Interviewer: The target is the protein component of bacterial ribonuclease P.

Target sequence: MLSRANRLTLGVDYRSVVRRGTRCAGAHTVTHIMARSDDDVRFGFIVSKAVGNAVVRNTVRRRLKAVCHEALAELDPGRDVVIRALNVSADADFATLRAEVLRCLRRGRA

Starting minibinder: ESELERFVRENFEDLGVAYSDATVRNIARRTDDLIDDDDMDKARGLAEVYLEEYFEANGVSRARYERAFRLRRARRQ

Structure prediction before any mutation:
């Protein structure tokens, strides 16, 4: 489970990461990564209504949170990350979403 | 008019930028991608992404719209 210390909660932080972060687009997601001045790693999620109903959106959100929780063990510190689920993300299996998101998160390591 | 549409409209009015009702609704719809249904702070942050894009496209300086965003956010506290 992704802890509160690792979550983006403020709208201004979402705006900053989306506008200023490096963008990595996959088939089902868009990941934005912005460097921080401290060692914290924080994740935010955007799951549009076009993805599906509330049950579907909650499922996609939980899957993305799980991938991010797993990734914490290998990511370099000092980043804010926002992951946007595209409309088609509900049609992808978990392994596909996981591989795509990890690829983007690993690229942000450079 | 939804709360998000009102927020978008008020930001246009803060800067004195001409706008249409259709533009307000379009920005609000693009923003309606909320992670948490009741998280209006997140929604306003995302709306500001789209407002910023619009303002830049219409010649509003970054200093002007950033100041306006900060002042409006401060009022909510």
């Amino acid at each position: 489970m992704l802890s509160r210390a690792n979550r983006l909660t403020l709208g201004v932080d979402y705006r900053s990461v989306v506008r200023r972060g490096t963008r990595c687009a996959g088939a089902h997601t868009v990941t934005h990564i912005m460097a921080r001045s401290d060692d914290d790693v924080r994740f935010g999620f955007i799951v549009s209504k076009a993805v599906g109903n509330a049950v579907v959106r909650n499922t996609v959100r939980r899957r993305l949170k799980a991938v991010c929780h797993e990734a914490l063990a290998e990511l370099d510190p000092g980043r804010d990350v926002v992951i946007r689920a595209l409309n088609v993300s509900a049609d992808a299996d978990f392994a596909t979403l996981r591989a795509e998101v990890l690829r983007c998160l690993r690229r942000g390591r450079a | 008019e939804s709360e998000l549409e009102r927020f978008v409209r008020e930001n246009f009015e803060d800067l004195g930028v001409a706008y249409s009702d259709a533009t307000v609704r379009n920005i609000a719809r693009r923003t309606d991608d909320l992670i948490d249904d009741d998280d209006m702070d997140k929604a306003r942050g995302l709306a500001e992404v789209y407002l910023e894009e619009y303002f830049e496209a219409n010649g509003v300086s970054r200093a002007r719209y950033e100041r306006a965003f900060r002042l409006r956010r401060a009022r909510r506290q």

Designer: All structures and binding outcomes here are computed predictions, with no experiment behind them.

Interviewer: The first mutant changes D to N at position 33, where the binder's helix 2 grazes target S48 and K49. Should I worry about binding?

Designer: No, it is predicted to improve, so this becomes the working design. N33 forms a backbone-to-backbone hydrogen bond with target K49. Since that bond uses no side-chain atoms, the neutral amide may help indirectly, by letting the backbone settle against the target.

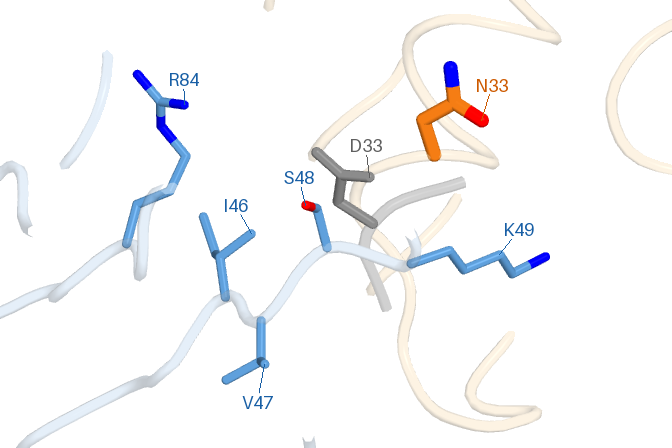
D to N at binder position 33, with the old side chain gray, the new one orange, and target I46, V47, S48, K49 and R84 blue. Dashes in these pictures mark polar contacts in a single prediction; the description keeps to bonds found in a majority of the models.

Interviewer: Binder S61 sits in a loop with no lasting target contact. Does S to P at position 61 leave binding intact?

Designer: No, predicted binding is impaired, so serine stays. Proline makes no lasting contact either, and binder E53 loses its salt bridge to target R19. The rigid ring may shift the neighboring helices.

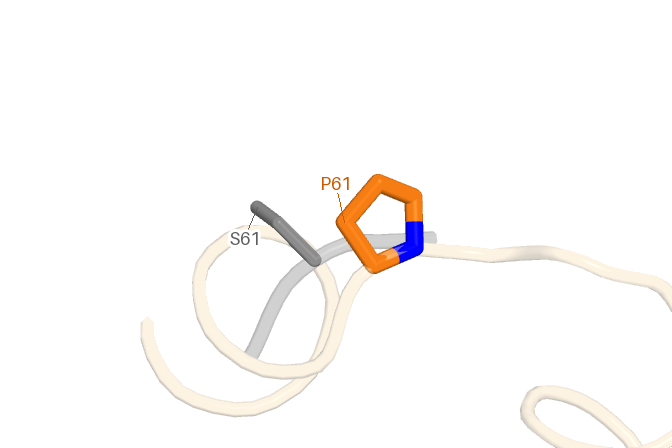
S to P at binder position 61, with no target residue close enough to draw.

Interviewer: R73, in binder helix 4, rests against target V12, near the like charge of target R15. Is R to Y at position 73 better, worse or the same?

Designer: Far worse, by prediction. Tyrosine still meets V12, but binder E66 loses its salt bridge to R15. Helix 4 may shift in a way that outweighs any relief from repulsion.

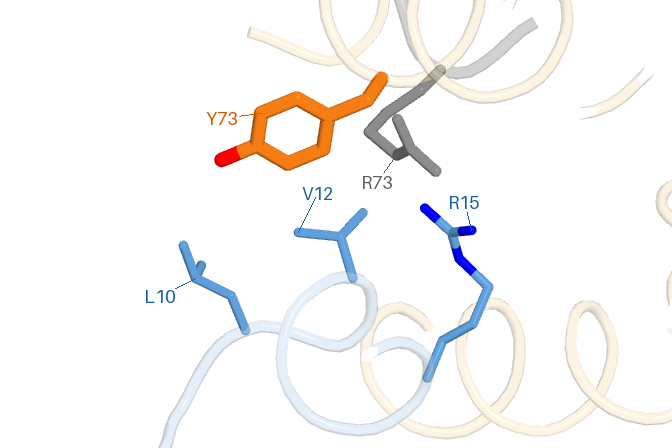
R to Y at binder position 73, with target L10, V12 and R15.

Interviewer: E3, in binder helix 1, has no regular target partner. Is E to I at position 3 enhancing, neutral or detrimental?

Designer: Strongly detrimental in the prediction, which finds no reliable bound arrangement. The contacts don't explain this.

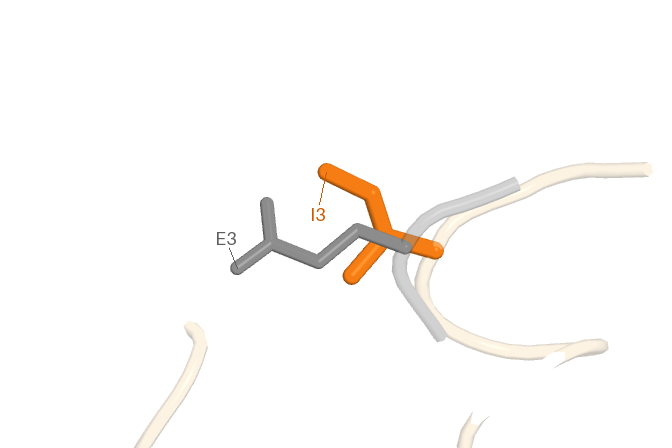
E to I at binder position 3, with no target residue in drawing range.

Interviewer: V49, in binder helix 3, nestles against target R15, V18 and R19. Would V to K at position 49 hurt?

Designer: Yes, it's predicted to hurt badly, leaving the binder's placement uncertain. Lysine probably fails by putting a long, positive side chain between arginines, where compact, nonpolar valine fits.

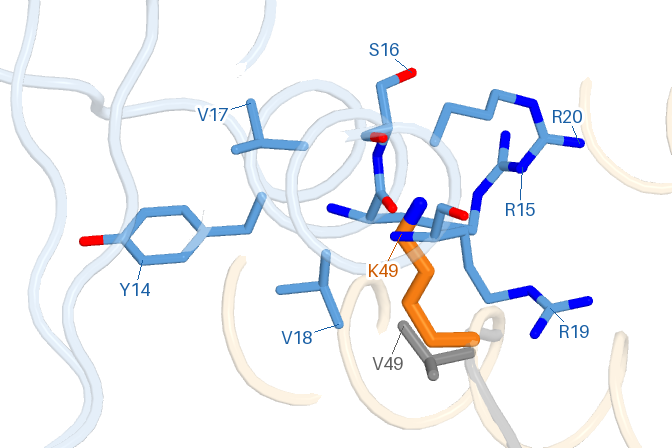
V to K at binder position 49, laid onto the earlier design's pose, with target residues including R15, V18 and R19.

Interviewer: Binder loop residue D39 just brushes target T9. I'm worried D to H at position 39 might wreck binding. Should I be?

Designer: Yes, predicted binding worsens sharply, and no convincing complex emerges. So faint a contact hardly explains that, though aspartate may support the loop's shape or the attraction to this positively charged target.

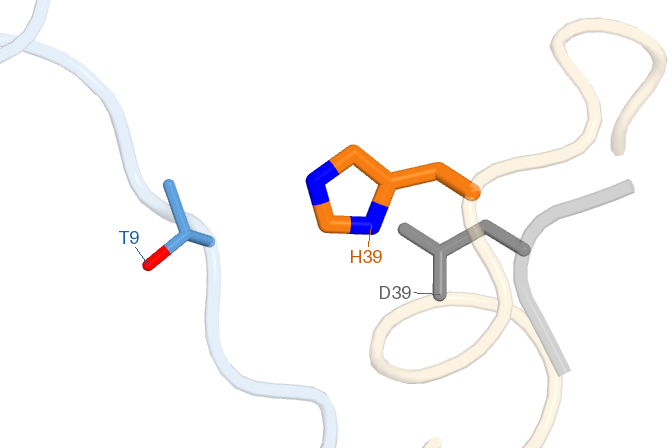
D to H at binder position 39, with target T9.

Interviewer: G45, in binder helix 3, lightly touches target G11 and R15. Does G to A at position 45 preserve binding?

Designer: No, it is expected to impair it severely, with no dependable docking. The helix probably comes so close to the target here that even a methyl group is too much.

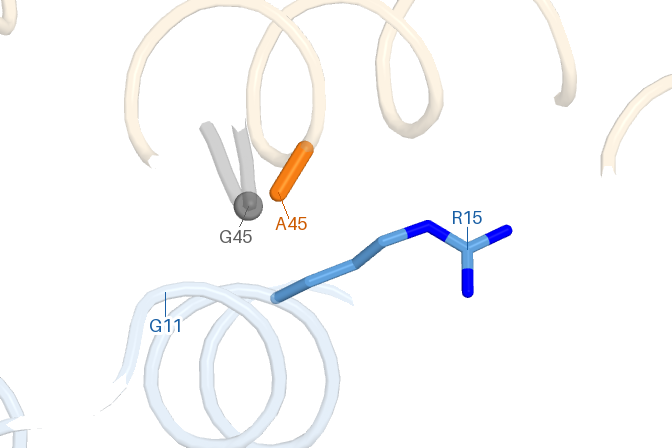
G to A at binder position 45, with target G11 and R15.

Interviewer: E52, in binder helix 3, forms salt bridges with target R15, R19 and R20 and leans on R19. How does E to L at position 52 compare with the working design?

Designer: Its predicted binding is far worse, with no clear bound position. Leucine cannot pair with the arginines' charges, and its shape may fit poorly among them.

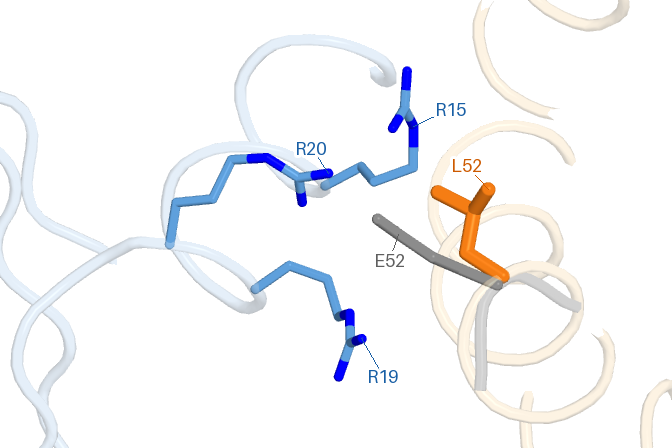
E to L at binder position 52, laid onto the earlier design's pose, with target R15, R19 and R20.

Interviewer: R62, in binder helix 4, lies against target R20 despite their like charges. How would you classify R to L at position 62?

Designer: As highly detrimental to modelled binding. Leucine keeps no stable target contact, and target R19 loses its packing with binder V49 and its salt bridge with binder E53. Arginine's reach may help seat this region.

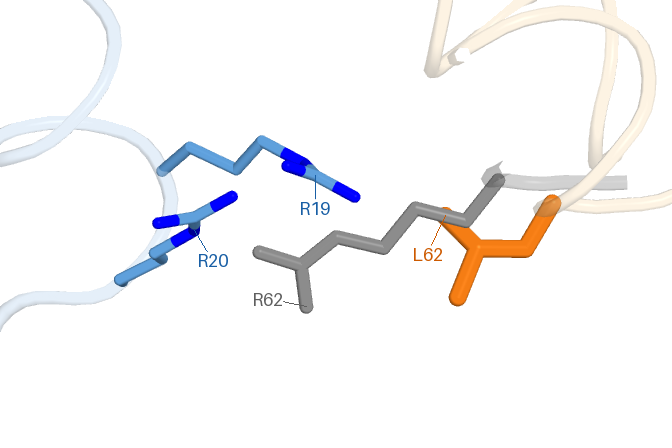
R to L at binder position 62, with target R19 and R20.

Interviewer: Binder loop residue I35 skims target K49. Would I to V at position 35 hurt how the binder sticks?

Designer: No, it's predicted to help, and V35 joins N33 in the working design. Valine also only skims K49, so the contacts don't explain the gain. Binder E53 loses its bridge to target R19 here too, suggesting that bridge is dispensable.

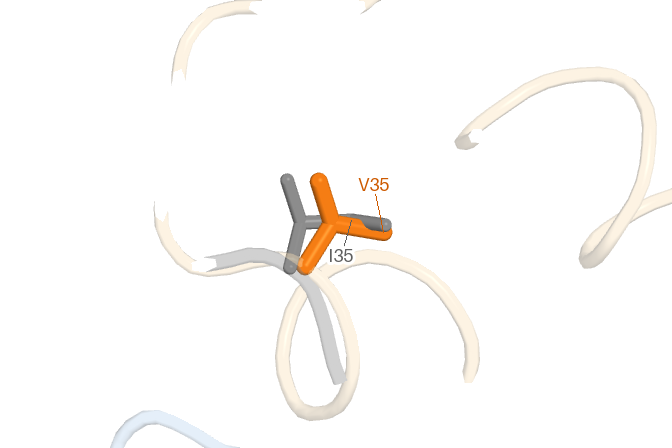
I to V at binder position 35, with no target residue near enough to show.

Interviewer: L46, in binder helix 3, sits against target I46. Should I worry about L to R at position 46?

Designer: Yes, computed binding is far worse, and the binder finds no trustworthy placement. Arginine likely forces a charge into a hydrophobic contact.

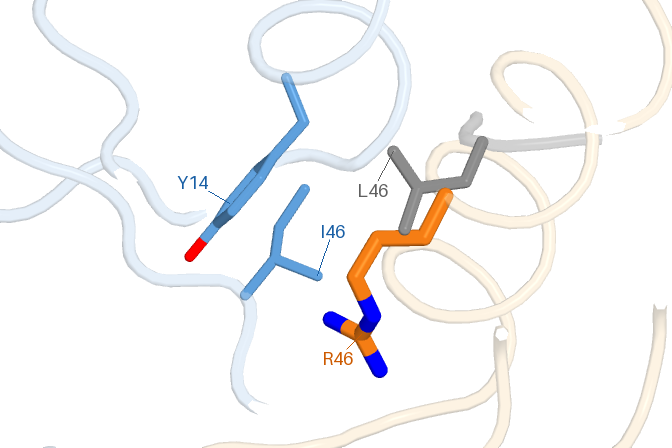
L to R at binder position 46, with target Y14 and I46.

Interviewer: Back at binder E3, which has no persistent target contact, does E to P at position 3 leave binding intact?

Designer: Yes, predicted binding is essentially untouched, and E3 stays. Proline doesn't engage the target either. A helix's first turn often tolerates proline, though why isoleucine fares so differently remains unclear.

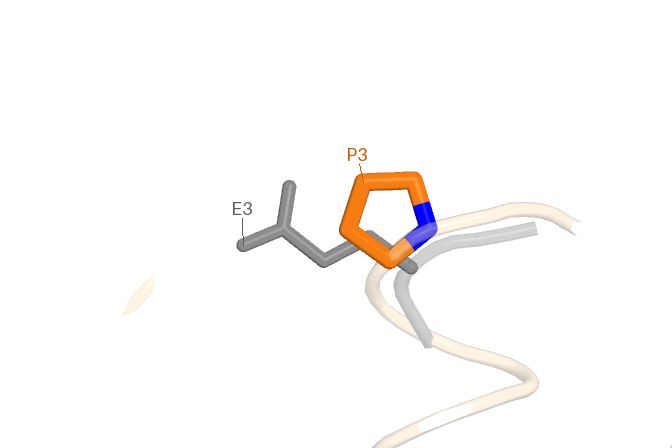
E to P at binder position 3, with no target residue close enough to appear.

Interviewer: D32, in binder helix 2, makes a salt bridge with target K49. Is D to Y at position 32 better, worse or the same?

Designer: About the same in the prediction, so D32 stays. Tyrosine lies against K49, with a hydrogen bond involving the backbone. Binder V35 also gains a backbone hydrogen bond with K49, and binder E53 regains its bridge to target R19. These gains may simply offset the lost charge pair.

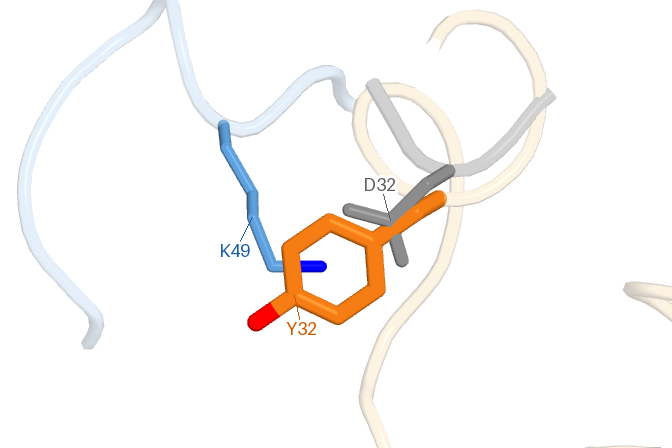
D to Y at binder position 32, with target K49.

Interviewer: Binder E52 now lies along target R15 and R19 while bridging to them and to R20. Is E to A at position 52 enhancing, neutral or detrimental?

Designer: Detrimental to predicted affinity. Alanine retains only the packing against R19, probably being too short to make up for the lost salt bridges.

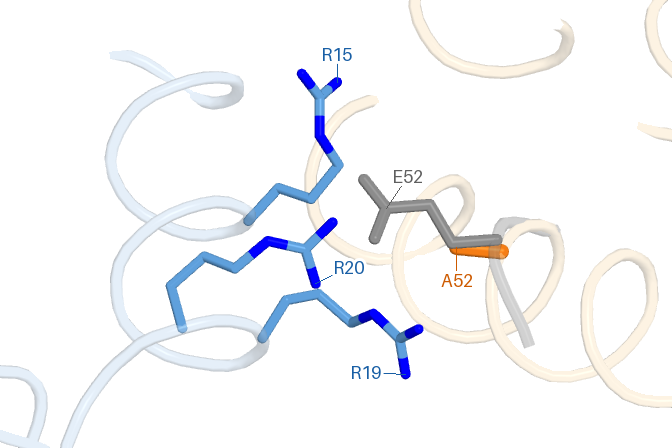
E to A at binder position 52, with target R15, R19 and R20.

Interviewer: Would E to I at position 52, replacing that same arginine-bound glutamate, hurt?

Designer: No, little effect is predicted, and E52 stays. Isoleucine loses the salt bridges but still presses against target R15 and R19, while binder R62 stops packing against target R20. Well-fitting bulk can apparently stand in for charge. Leucine's failure suggests that where the side chain branches matters.

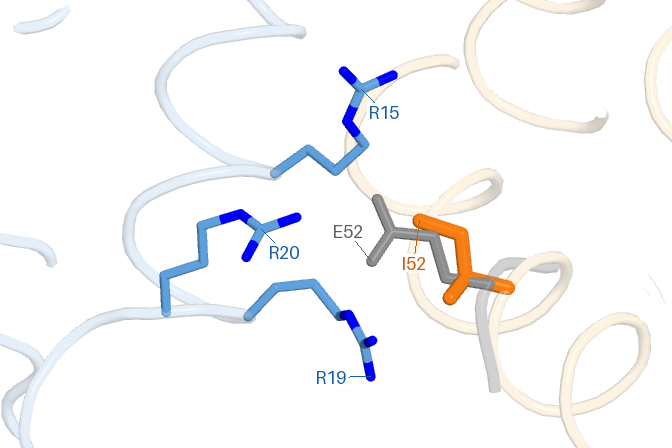
E to I at binder position 52, with target R15, R19 and R20.

Interviewer: L to Y at position 46 replaces the binder leucine touching target I46. Might that wreck binding?

Designer: Yes, a large loss is predicted, with no well-defined complex. Together with the arginine result, this suggests a snug site that rejects larger, more polar side chains.

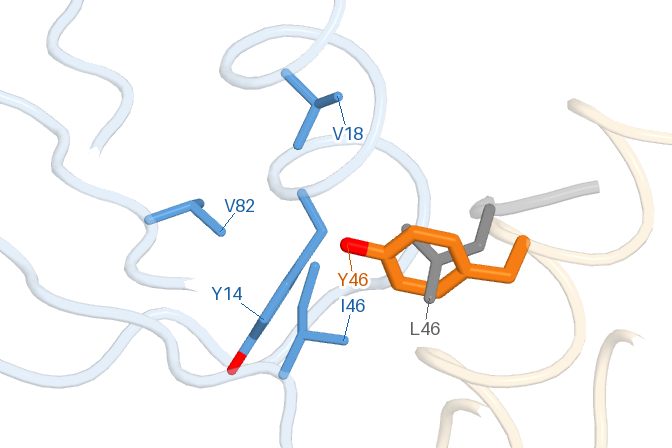
L to Y at binder position 46, with target Y14, V18, I46 and V82.

Interviewer: F69, in binder helix 4, rests on target R15. Does F to Q at position 69 leave binding intact?

Designer: Yes, and predicted binding improves, so Q69 enters the working design. Glutamine hydrogen-bonds to R15, and a polar partner may suit that arginine better than a ring does. Binder L46 gains packing with target Y14 and binder Y65 a hydrogen bond to target R19, although binder E66 loses its bridge to R15.

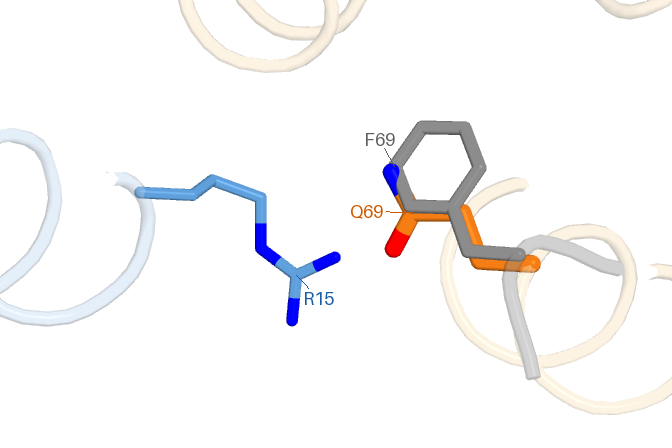
F to Q at binder position 69, with target R15.

Interviewer: E66, in binder helix 4, still has a salt bridge with target R20. Is E to R at position 66 better, worse or the same?

Designer: Far worse for predicted binding, with no credible docked structure. Reversing the charge probably turns attraction to the target's arginines into repulsion.

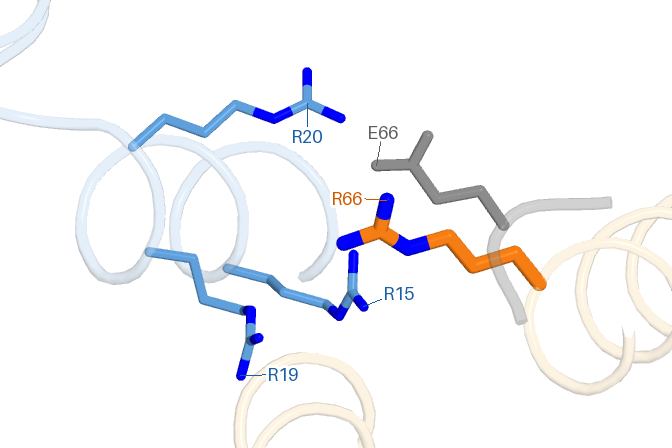
E to R at binder position 66, with target R15, R19 and R20.

Interviewer: Which design comes out best overall?

Designer: The one combining the substitutions D to N at position 33, I to V at position 35 and F to Q at position 69. It is predicted to bind far better than the start, with a confidently modelled interface.

Final sequence: ESELERFVRENFEDLGVAYSDATVRNIARRTDNLVDDDDMDKARGLAEVYLEEYFEANGVSRARYERAQRLRRARRQ

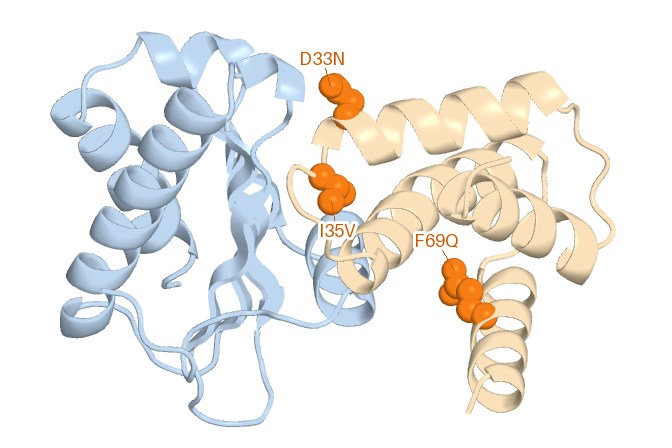
The whole final complex, with the target pale blue, the binder pale orange and the side chains that differ from the start as orange spheres.

Interviewer: What does this target want from a binder?

Designer: The predictions favor a closely fitting helix 3, with tiny G45 beside target G11, leucine at 46 against target Y14 and I46, and compact, nonpolar V49 against target R15, V18 and R19.

Around that core, they favor acidic and hydrogen-bonding side chains. Binder E48, E52, E56, Y65, E66 and Q69 engage the target's R15, R19 and R20 cluster, with isoleucine a tolerated alternative at 52. Binder D32 and N33 hold target K49, with valine preferred nearby at 35, while binder D36 pairs with target R57 and R61.

They disfavor extra bulk at binder positions 45 and 46, positive charge at 46, 49 and 66, and leucine or alanine at 52. They also favor keeping binder R62 and R73 despite the like charges nearby, and treating binder E3, D39 and S61 with care, since even residues with little target contact can change predicted binding.